**Researcher:** How does a binder grip a site where an exposed strand edge and hydrophobic side chains lie beside a helix bearing charged glutamates? That is the problem posed by this PTS EIIB type-2 domain-containing protein.

The target is: MAGEKRILVACGTGVCTSTMAINKLKDALDKRGKLKLVKINQCKIAELASMAGENDLVVATTQVSAKINIPVVLGTAFLTGVGVDQVVEEIIGLLKI

The starting nanobody is: DVQLVESGGGLVQPGGSLRLSCAYSGSIDYIITMDWYRQAPGKERELVAGIAVGRYVIADSTNYADSVKGRFTISRDSAKNTVYLQMNSLKPEDTAVYYCNAGAYRYDKEYNYWGQGTQVTVSS

Co-folded model of the target and the binder:
């Protein structure tokens, strides 16, 4: 195991949507036995550029314009419940876990 | 299956520039990364640059080996299913065969696909 991977969940202004997205992400990772391989952090979109460097992948619930050197994945599926498996599979692949 | 075709290699003087291309085709829906590797004679193959290209990736996310940072730029054209490596300020140490690699992930398994390579020679 290459060590714990860090996922940064970047959400807009809604606290409830942040919690929902994180819980959906955790559940989907747990179904695949991957939850223990990650640590999930949260930030506002405005904080993304400054916080990304401590993380391995960003899940954003809205479009972002910041240029960063780690993958940024659109995670609207975690809000809608539609397409969660496909997004989670891509996240797992990008993290190599 | 996935096919990768590299092009753009050649002979160039130190300080010169080259642009490598990698066209990918076939069963590409599960490709999530496109990387450039290089292998110099007598050395191990090493990662040069990578770009995340998965269908949920929404910002260009690139990474570079320290030895090429600031000189090489990886980019993509999704409409052409092509990844580019712009190589500027080339040095003799950049001489190698450059390989395109496509990383895919599906059904809890990793797949890697390789092109045949294109030679880059930097010599005065």
């Amino acid at each position: 195991m290459a060590g714990e991977k860090r996922i940064l969940v970047a959400c807009g202004t809604g606290v409830c949507t942040s919690t929902m997205a994180i819980n959906k992400l955790k559940d989907a990772l747990d179904k695949r036995g991957k939850l223990k391989l990650v640590k999930i952090n949260q930030c506002k979109i405005a904080e993304l550029a400054s916080m990304a460097g401590e993380n391995d992948l960003v899940v954003a619930t809205t479009q972002v314009s910041a240029k960063i050197n780690i993958p940024v994945v659109l995670g609207t599926a975690f809000l809608t419940g539609v397409g969660v498996d496909q997004v989670v599979e891509e996240i797992i692949g990008l993290l190599k876990i | 299956d996935v096919q990768l075709v590299e092009s753009g290699g050649g002979l160039v003087q130190p300080g010169g520039s080259l642009r490598l291309s990698c066209a990918y085709s076939g069963s590409i829906d599960y490709i999530i990364t496109m990387d450039w590797y290089r292998q110099a004679p007598g050395k191990e193959r090493e990662l040069v640059a990578g770009i995340a290209v998965g269908r949920y990736v929404i910002a260009d996310s690139t990474n570079y080996a320290d030895s090429v940072k600031g000189r090489f730029t990886i980019s993509r054209d999704s409409a052409k299913n092509t990844v580019y490596l712009q190589m500027n300020s080339l040095k003799p140490e950049d001489t190698a065969v450059y390989y395109c690699n496509a990383g895919a992930y599906r059904y809890d398994k990793e797949y890697n696909y390789w092109g045949q390579g294109t030679q880059v020679t930097v010599s005065s």

**Modeller:** All structures and binding effects here are computed predictions, not measurements. Numbering is sequential along each chain, without an antibody scheme. Initially, the binder's CDR2 pairs with the backbone of target V72 and L74, while CDR1 and CDR3 meet the helix carrying target E89 and E90.

**Researcher:** Binder Y56 pairs with target L74 and rests against Q86, V87 and E90. Binder I58 pairs with target V72 and touches L74. What does Y56→K/I58→Y do?

**Modeller:** Predicted binding is greatly reduced, and no reliable pose emerges. Lysine may cover the helix poorly, or tyrosine may crowd the strand.

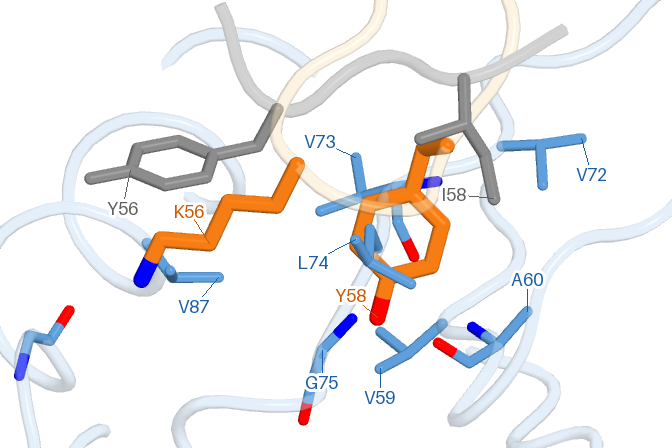
Y56→K/I58→Y is overlaid on the earlier pose near target V72, L74 and V87, with old side chains gray, new ones orange and target residues blue. Here and below, any dashes link polar atoms that lie close in one sampled model; the description keeps to bonds found in a majority of the models.

**Researcher:** And I32→L/I58→F? Alongside that strand contact at 58, this changes binder I32, which lies against target E90, G93 and L94.

**Modeller:** The mutant comes out far behind in the prediction, with no dependable placement. An aromatic ring at 58 is again present, suggesting crowding, though leucine could contribute.

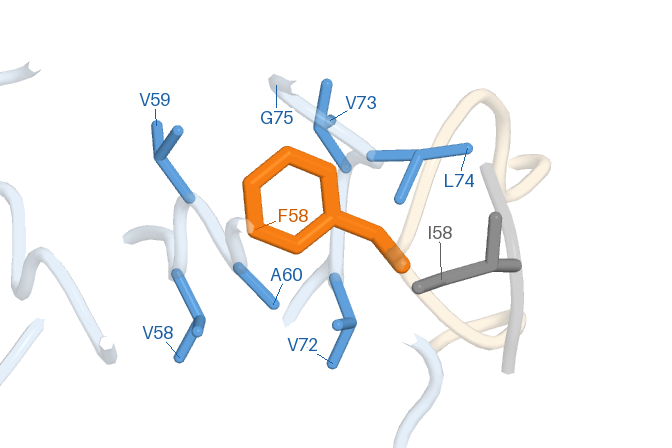
I58→F is overlaid on the earlier pose near target V72 and L74.

**Researcher:** Binder G54 grazes target E90, and binder E110 grazes target K96. What about G54→S/E110→D?

**Modeller:** Predicted binding is reduced. Target E90 gains a hydrogen bond from serine and a salt bridge from binder R55, but loses its bonds to the binder backbone at 55 and 56, possibly a poor trade. Binder D110 makes no lasting contact.

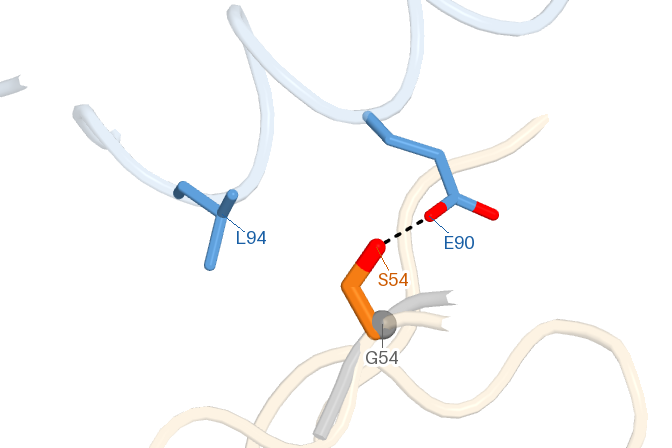
G54→S is shown with target E90 and L94.

**Researcher:** Take Y105→D/R106→Y. Binder Y105 covers target E89, I92 and G93, while binder R106 only brushes E89.

**Modeller:** It falls far behind in the prediction, and its pose is uncertain. Replacing a ring with a negative charge beside a glutamate is a plausible cause.

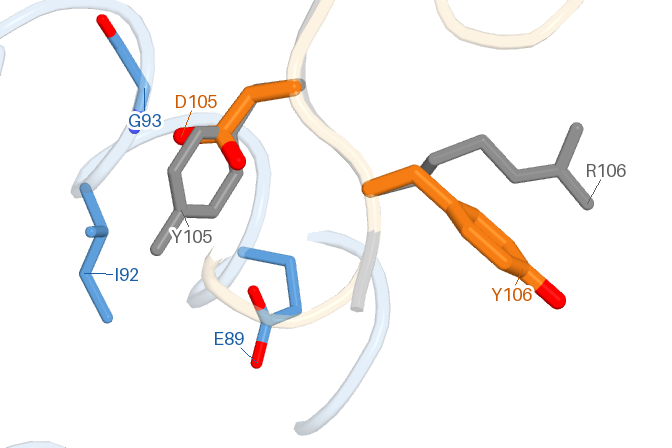
Y105→D/R106→Y is shown with target E89, I92 and G93.

**Researcher:** How does G54→S/D108→G fare? The original residues scarcely reach target E90 and E89, respectively.

**Modeller:** Predicted binding is reduced. Serine bonds to target E90 and the new glycine's backbone to E89. As with the previous serine mutant, binder 55 and 56 lose their backbone bonds to E90, so serine may disturb this loop.

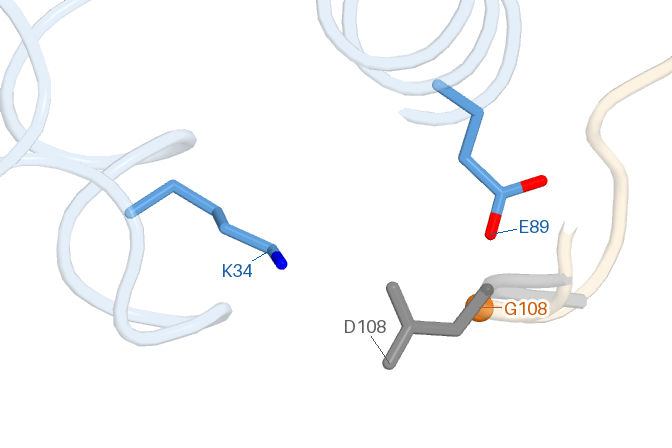
D108→G is shown with target K34 and E89.

**Researcher:** What about G54→A/Y107→G? Besides that glycine near target E90, it replaces binder Y107, whose backbone bonds to target E89.

**Modeller:** This comes out behind in the prediction. Alanine nestles against target E90 and the bond to E89 survives, but binder V57 loses its bond to E90, and binder A52 leaves target P71. Either mutation could be responsible.

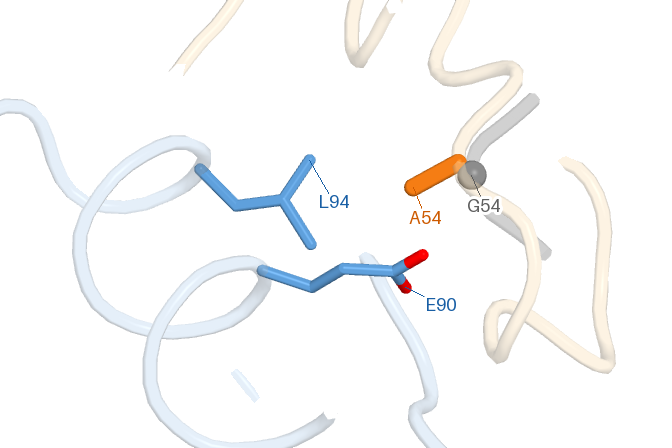
G54→A is shown with target E90 and L94.

**Researcher:** I32→N/Y56→F changes both binder residues lying against target E90. What happens?

**Modeller:** Predicted binding is essentially unchanged, so the starting design remains the current lead. Phenylalanine keeps tyrosine's contacts, suggesting that the hydroxyl is dispensable. Asparagine retains target G93 and L94 but leaves E90. New salt bridges, from binder D35 to target K96 and binder D108 to target R32, may compensate.

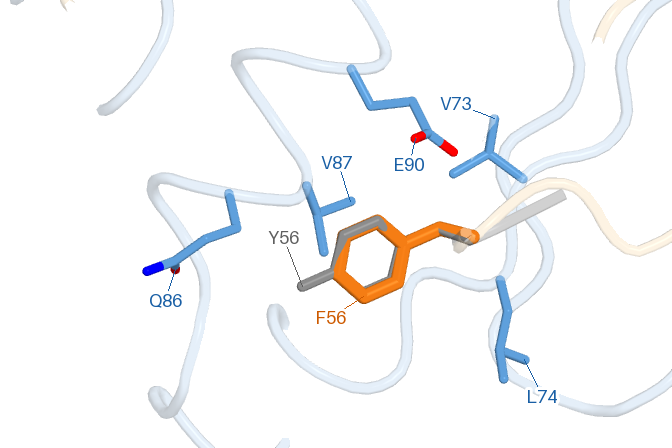
Y56→F is shown with target L74, Q86, V87 and E90.

**Researcher:** And Y56→E/R106→P, replacing the ring between the target's strand and helix, and the arginine skimming target E89?

**Modeller:** Predicted binding is sharply reduced, without a trustworthy pose. Glutamate may be repelled by target E90, and proline may distort CDR3.

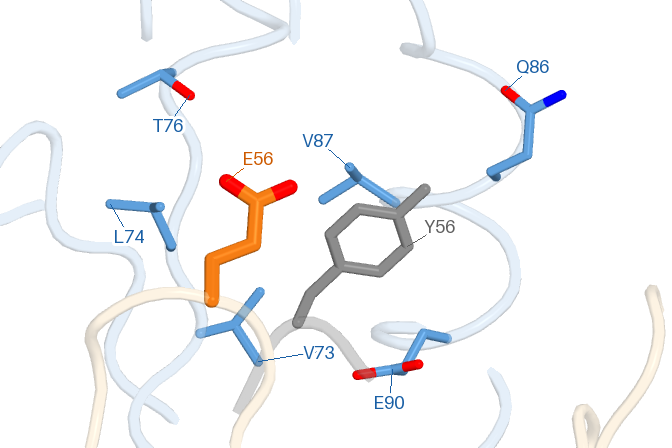
Y56→E is overlaid on the earlier pose near target L74, V87 and E90.

**Researcher:** Binder R55 and Y56 both bond to target E90 through their backbones. What does R55→K/Y56→H give?

**Modeller:** Predicted binding is improved, and this becomes the current lead. Both positions keep their contacts, and histidine adds a hydrogen bond to target E90. A ring that both packs and donates a hydrogen bond probably suits this spot, although lysine's share cannot be separated.

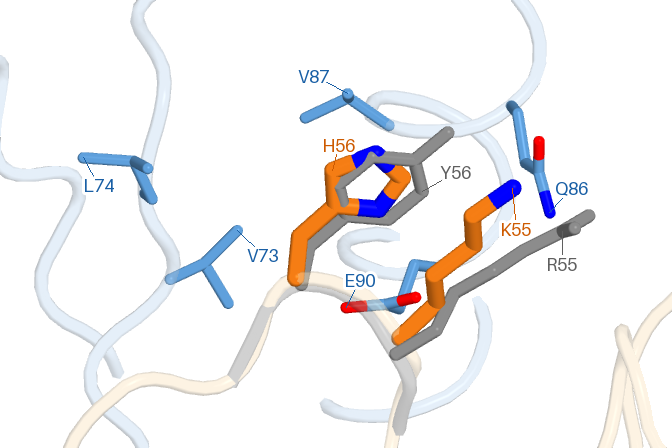
R55→K/Y56→H is shown with target L74, Q86, V87 and E90.

**Researcher:** In the current lead, binder V57's backbone bonds to target E90, and binder I58 touches target V64, V72 and L74. What about V57→I/I58→V?

**Modeller:** It comes out behind in the prediction. Isoleucine meets target P71 but loses the E90 bond, while the shorter valine no longer reaches target V64. Either loss could matter.

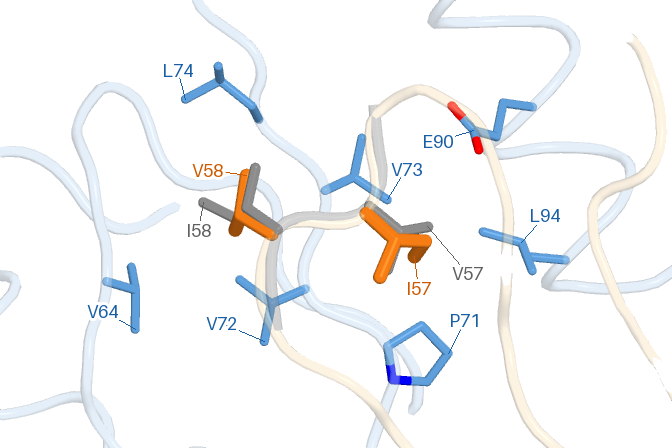
V57→I/I58→V is shown with target V64, P71, V72 and E90.

**Researcher:** Consider H56→N/I58→H. Both binder residues pair with the target strand, and H56 also covers target Q86, V87 and E90.

**Modeller:** Predicted binding is reduced. Strand pairing persists, and the new histidine bonds to target Q63 and the V64 backbone. However, position 56 stops packing against target Q86, and 58 against L74. The added polar bonds apparently do not repay that lost packing.

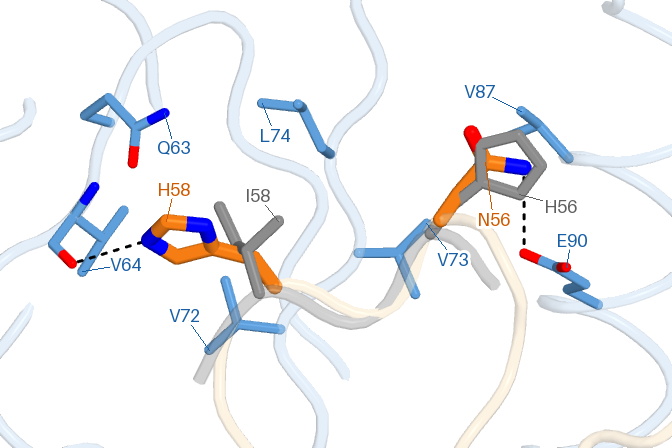
H56→N/I58→H is shown with target Q63, V64, L74 and E90.

**Researcher:** Binder K55 makes a backbone bond to target E90, and binder A59 sits against target V72. How does K55→Y/A59→L do?

**Modeller:** The prediction puts it behind the current lead. The backbone bond remains, and leucine additionally reaches target V64 and I68, so the contacts do not explain the result.

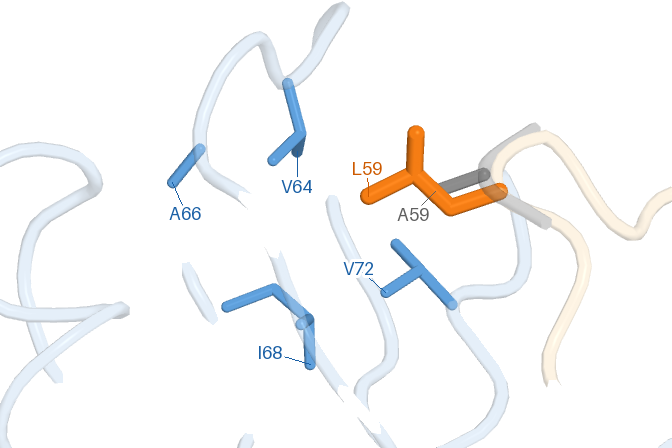
A59→L is shown with target V64, I68 and V72.

**Researcher:** What about I32→M/Y105→F? The isoleucine touches target E90, G93 and L94, and the tyrosine touches target E89, I92 and G93.

**Modeller:** Predicted binding is greatly reduced. Methionine keeps the same partners, phenylalanine loses target E89, and binder E110 gains a salt bridge to target K96. Tyrosine's hydroxyl may matter, but these modest changes hardly account for so large a drop.

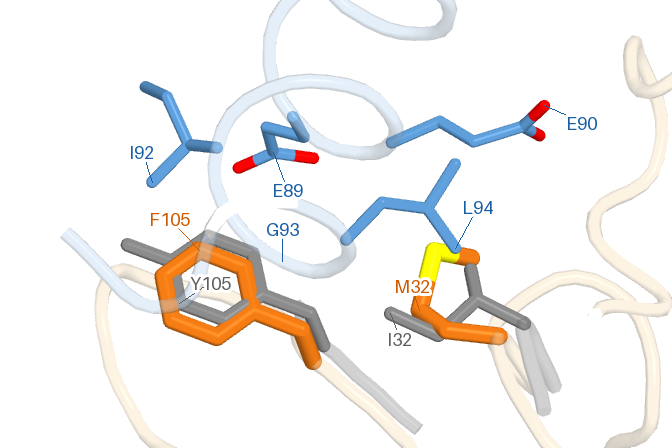
I32→M/Y105→F is shown with target E89, E90, I92, G93 and L94.

**Researcher:** Binder Y30 and G54 make only glancing contact with target Q86 and E90, respectively. What follows from Y30→G/G54→A?

**Modeller:** It comes out ahead in the prediction and becomes the current lead. Alanine rests on target E90. Glycine has no steady contact, but binder D29 now hydrogen-bonds to target Q86, and binder R106 packs there too. Since G54→A also appears in a mutant that falls behind, the accompanying mutation seems important. Glycine may let CDR1 settle differently.

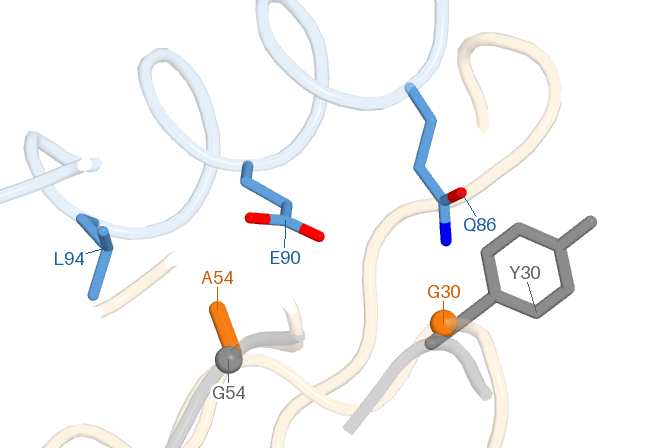
Y30→G/G54→A is shown with target Q86, E90 and L94.

**Researcher:** And D29→L/Y107→H, replacing that partner of target Q86 and the tyrosine whose backbone bonds to target E89?

**Modeller:** Predicted binding is reduced. Histidine keeps the backbone bond, but leucine hardly meets target Q86. Salt bridges from binder R106 to target E89 and binder D108 to target R32 also disappear, suggesting a weakened polar network.

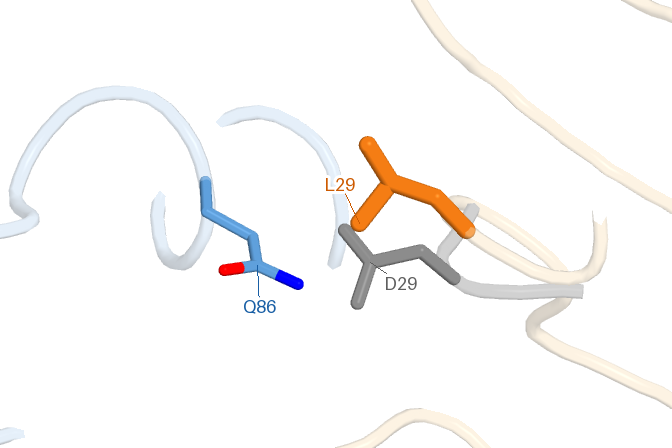
D29→L is shown with target Q86.

**Researcher:** What does K55→R/Y105→I do? The lysine's backbone bonds to target E90, and the tyrosine lies over target E89, I92 and G93.

**Modeller:** That mutant lands far behind in the prediction. Isoleucine keeps tyrosine's partners, while arginine engages target Q86 and binder D29 and R106 lose it. Arginine may displace them, or isoleucine may substitute poorly for a flat ring.

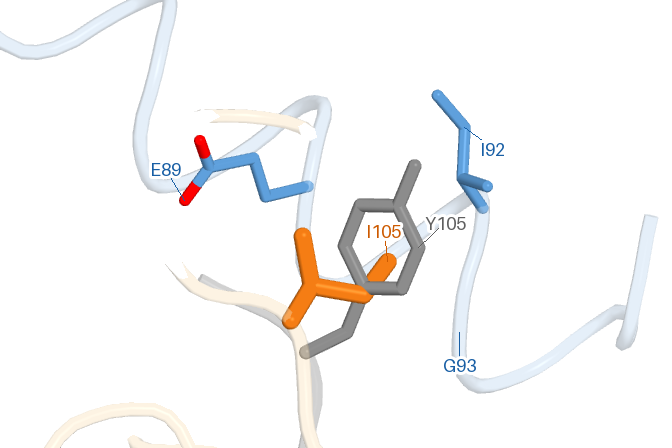
Y105→I is shown with target E89, I92 and G93.

**Researcher:** Neither binder M34 nor G103 touches the target consistently. What about M34→V/G103→D?

**Modeller:** Predicted binding is improved, making this the current lead. Aspartate forms a salt bridge with target K96, while valine still has no steady contact. The charge pair is the likelier explanation, though valine could act through the nanobody's own packing.

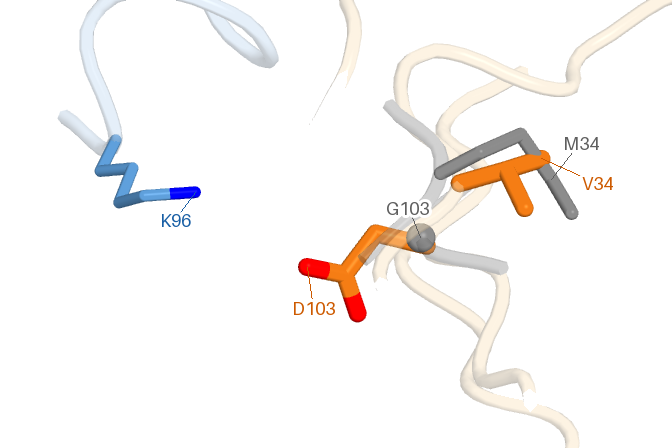
M34→V/G103→D is shown with target K96.

**Researcher:** Which design is best overall?

**Modeller:** That one, carrying Y30→G/M34→V/G54→A/R55→K/Y56→H/G103→D. Its predicted binding is greatly improved over the start, and its interface is modelled with confidence.

Its sequence is: DVQLVESGGGLVQPGGSLRLSCAYSGSIDGIITVDWYRQAPGKERELVAGIAVAKHVIADSTNYADSVKGRFTISRDSAKNTVYLQMNSLKPEDTAVYYCNADAYRYDKEYNYWGQGTQVTVSS

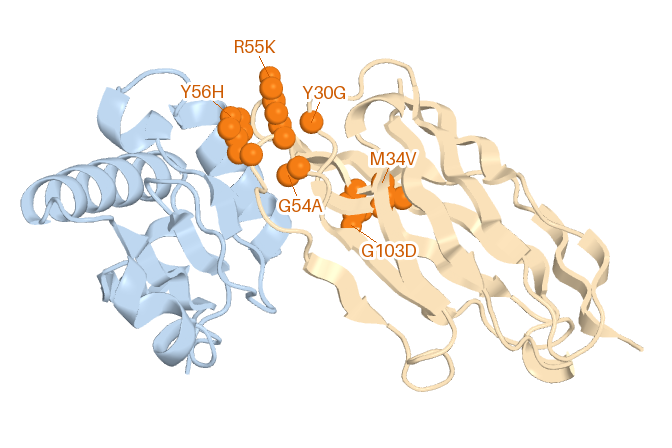
The final complex shows the target in pale blue and the binder in pale orange, with side chains that differ from the start as orange spheres.

**Researcher:** So what does this target want from a binder?

**Modeller:** The predictions favor backbone pairing from binder 56 and 58 to target L74 and V72. Position 56 appears to want a ring, ideally histidine bonding to target E90, and 58 an isoleucine against the hydrophobic strand. Binder I32 and Y105 cover the helix, with a small alanine at 54 fitting when glycine occupies 30. Around them, the predictions favor matched polar partners: binder D29, D103, R106 and D108 for target Q86, K96, E89 and R32, respectively.

They disfavor mutants with lysine or glutamate at 56, rings or a shorter side chain at 58, serine at 54, or aspartate, phenylalanine or isoleucine replacing Y105. Because the mutations come in pairs, each single-position preference remains an inference.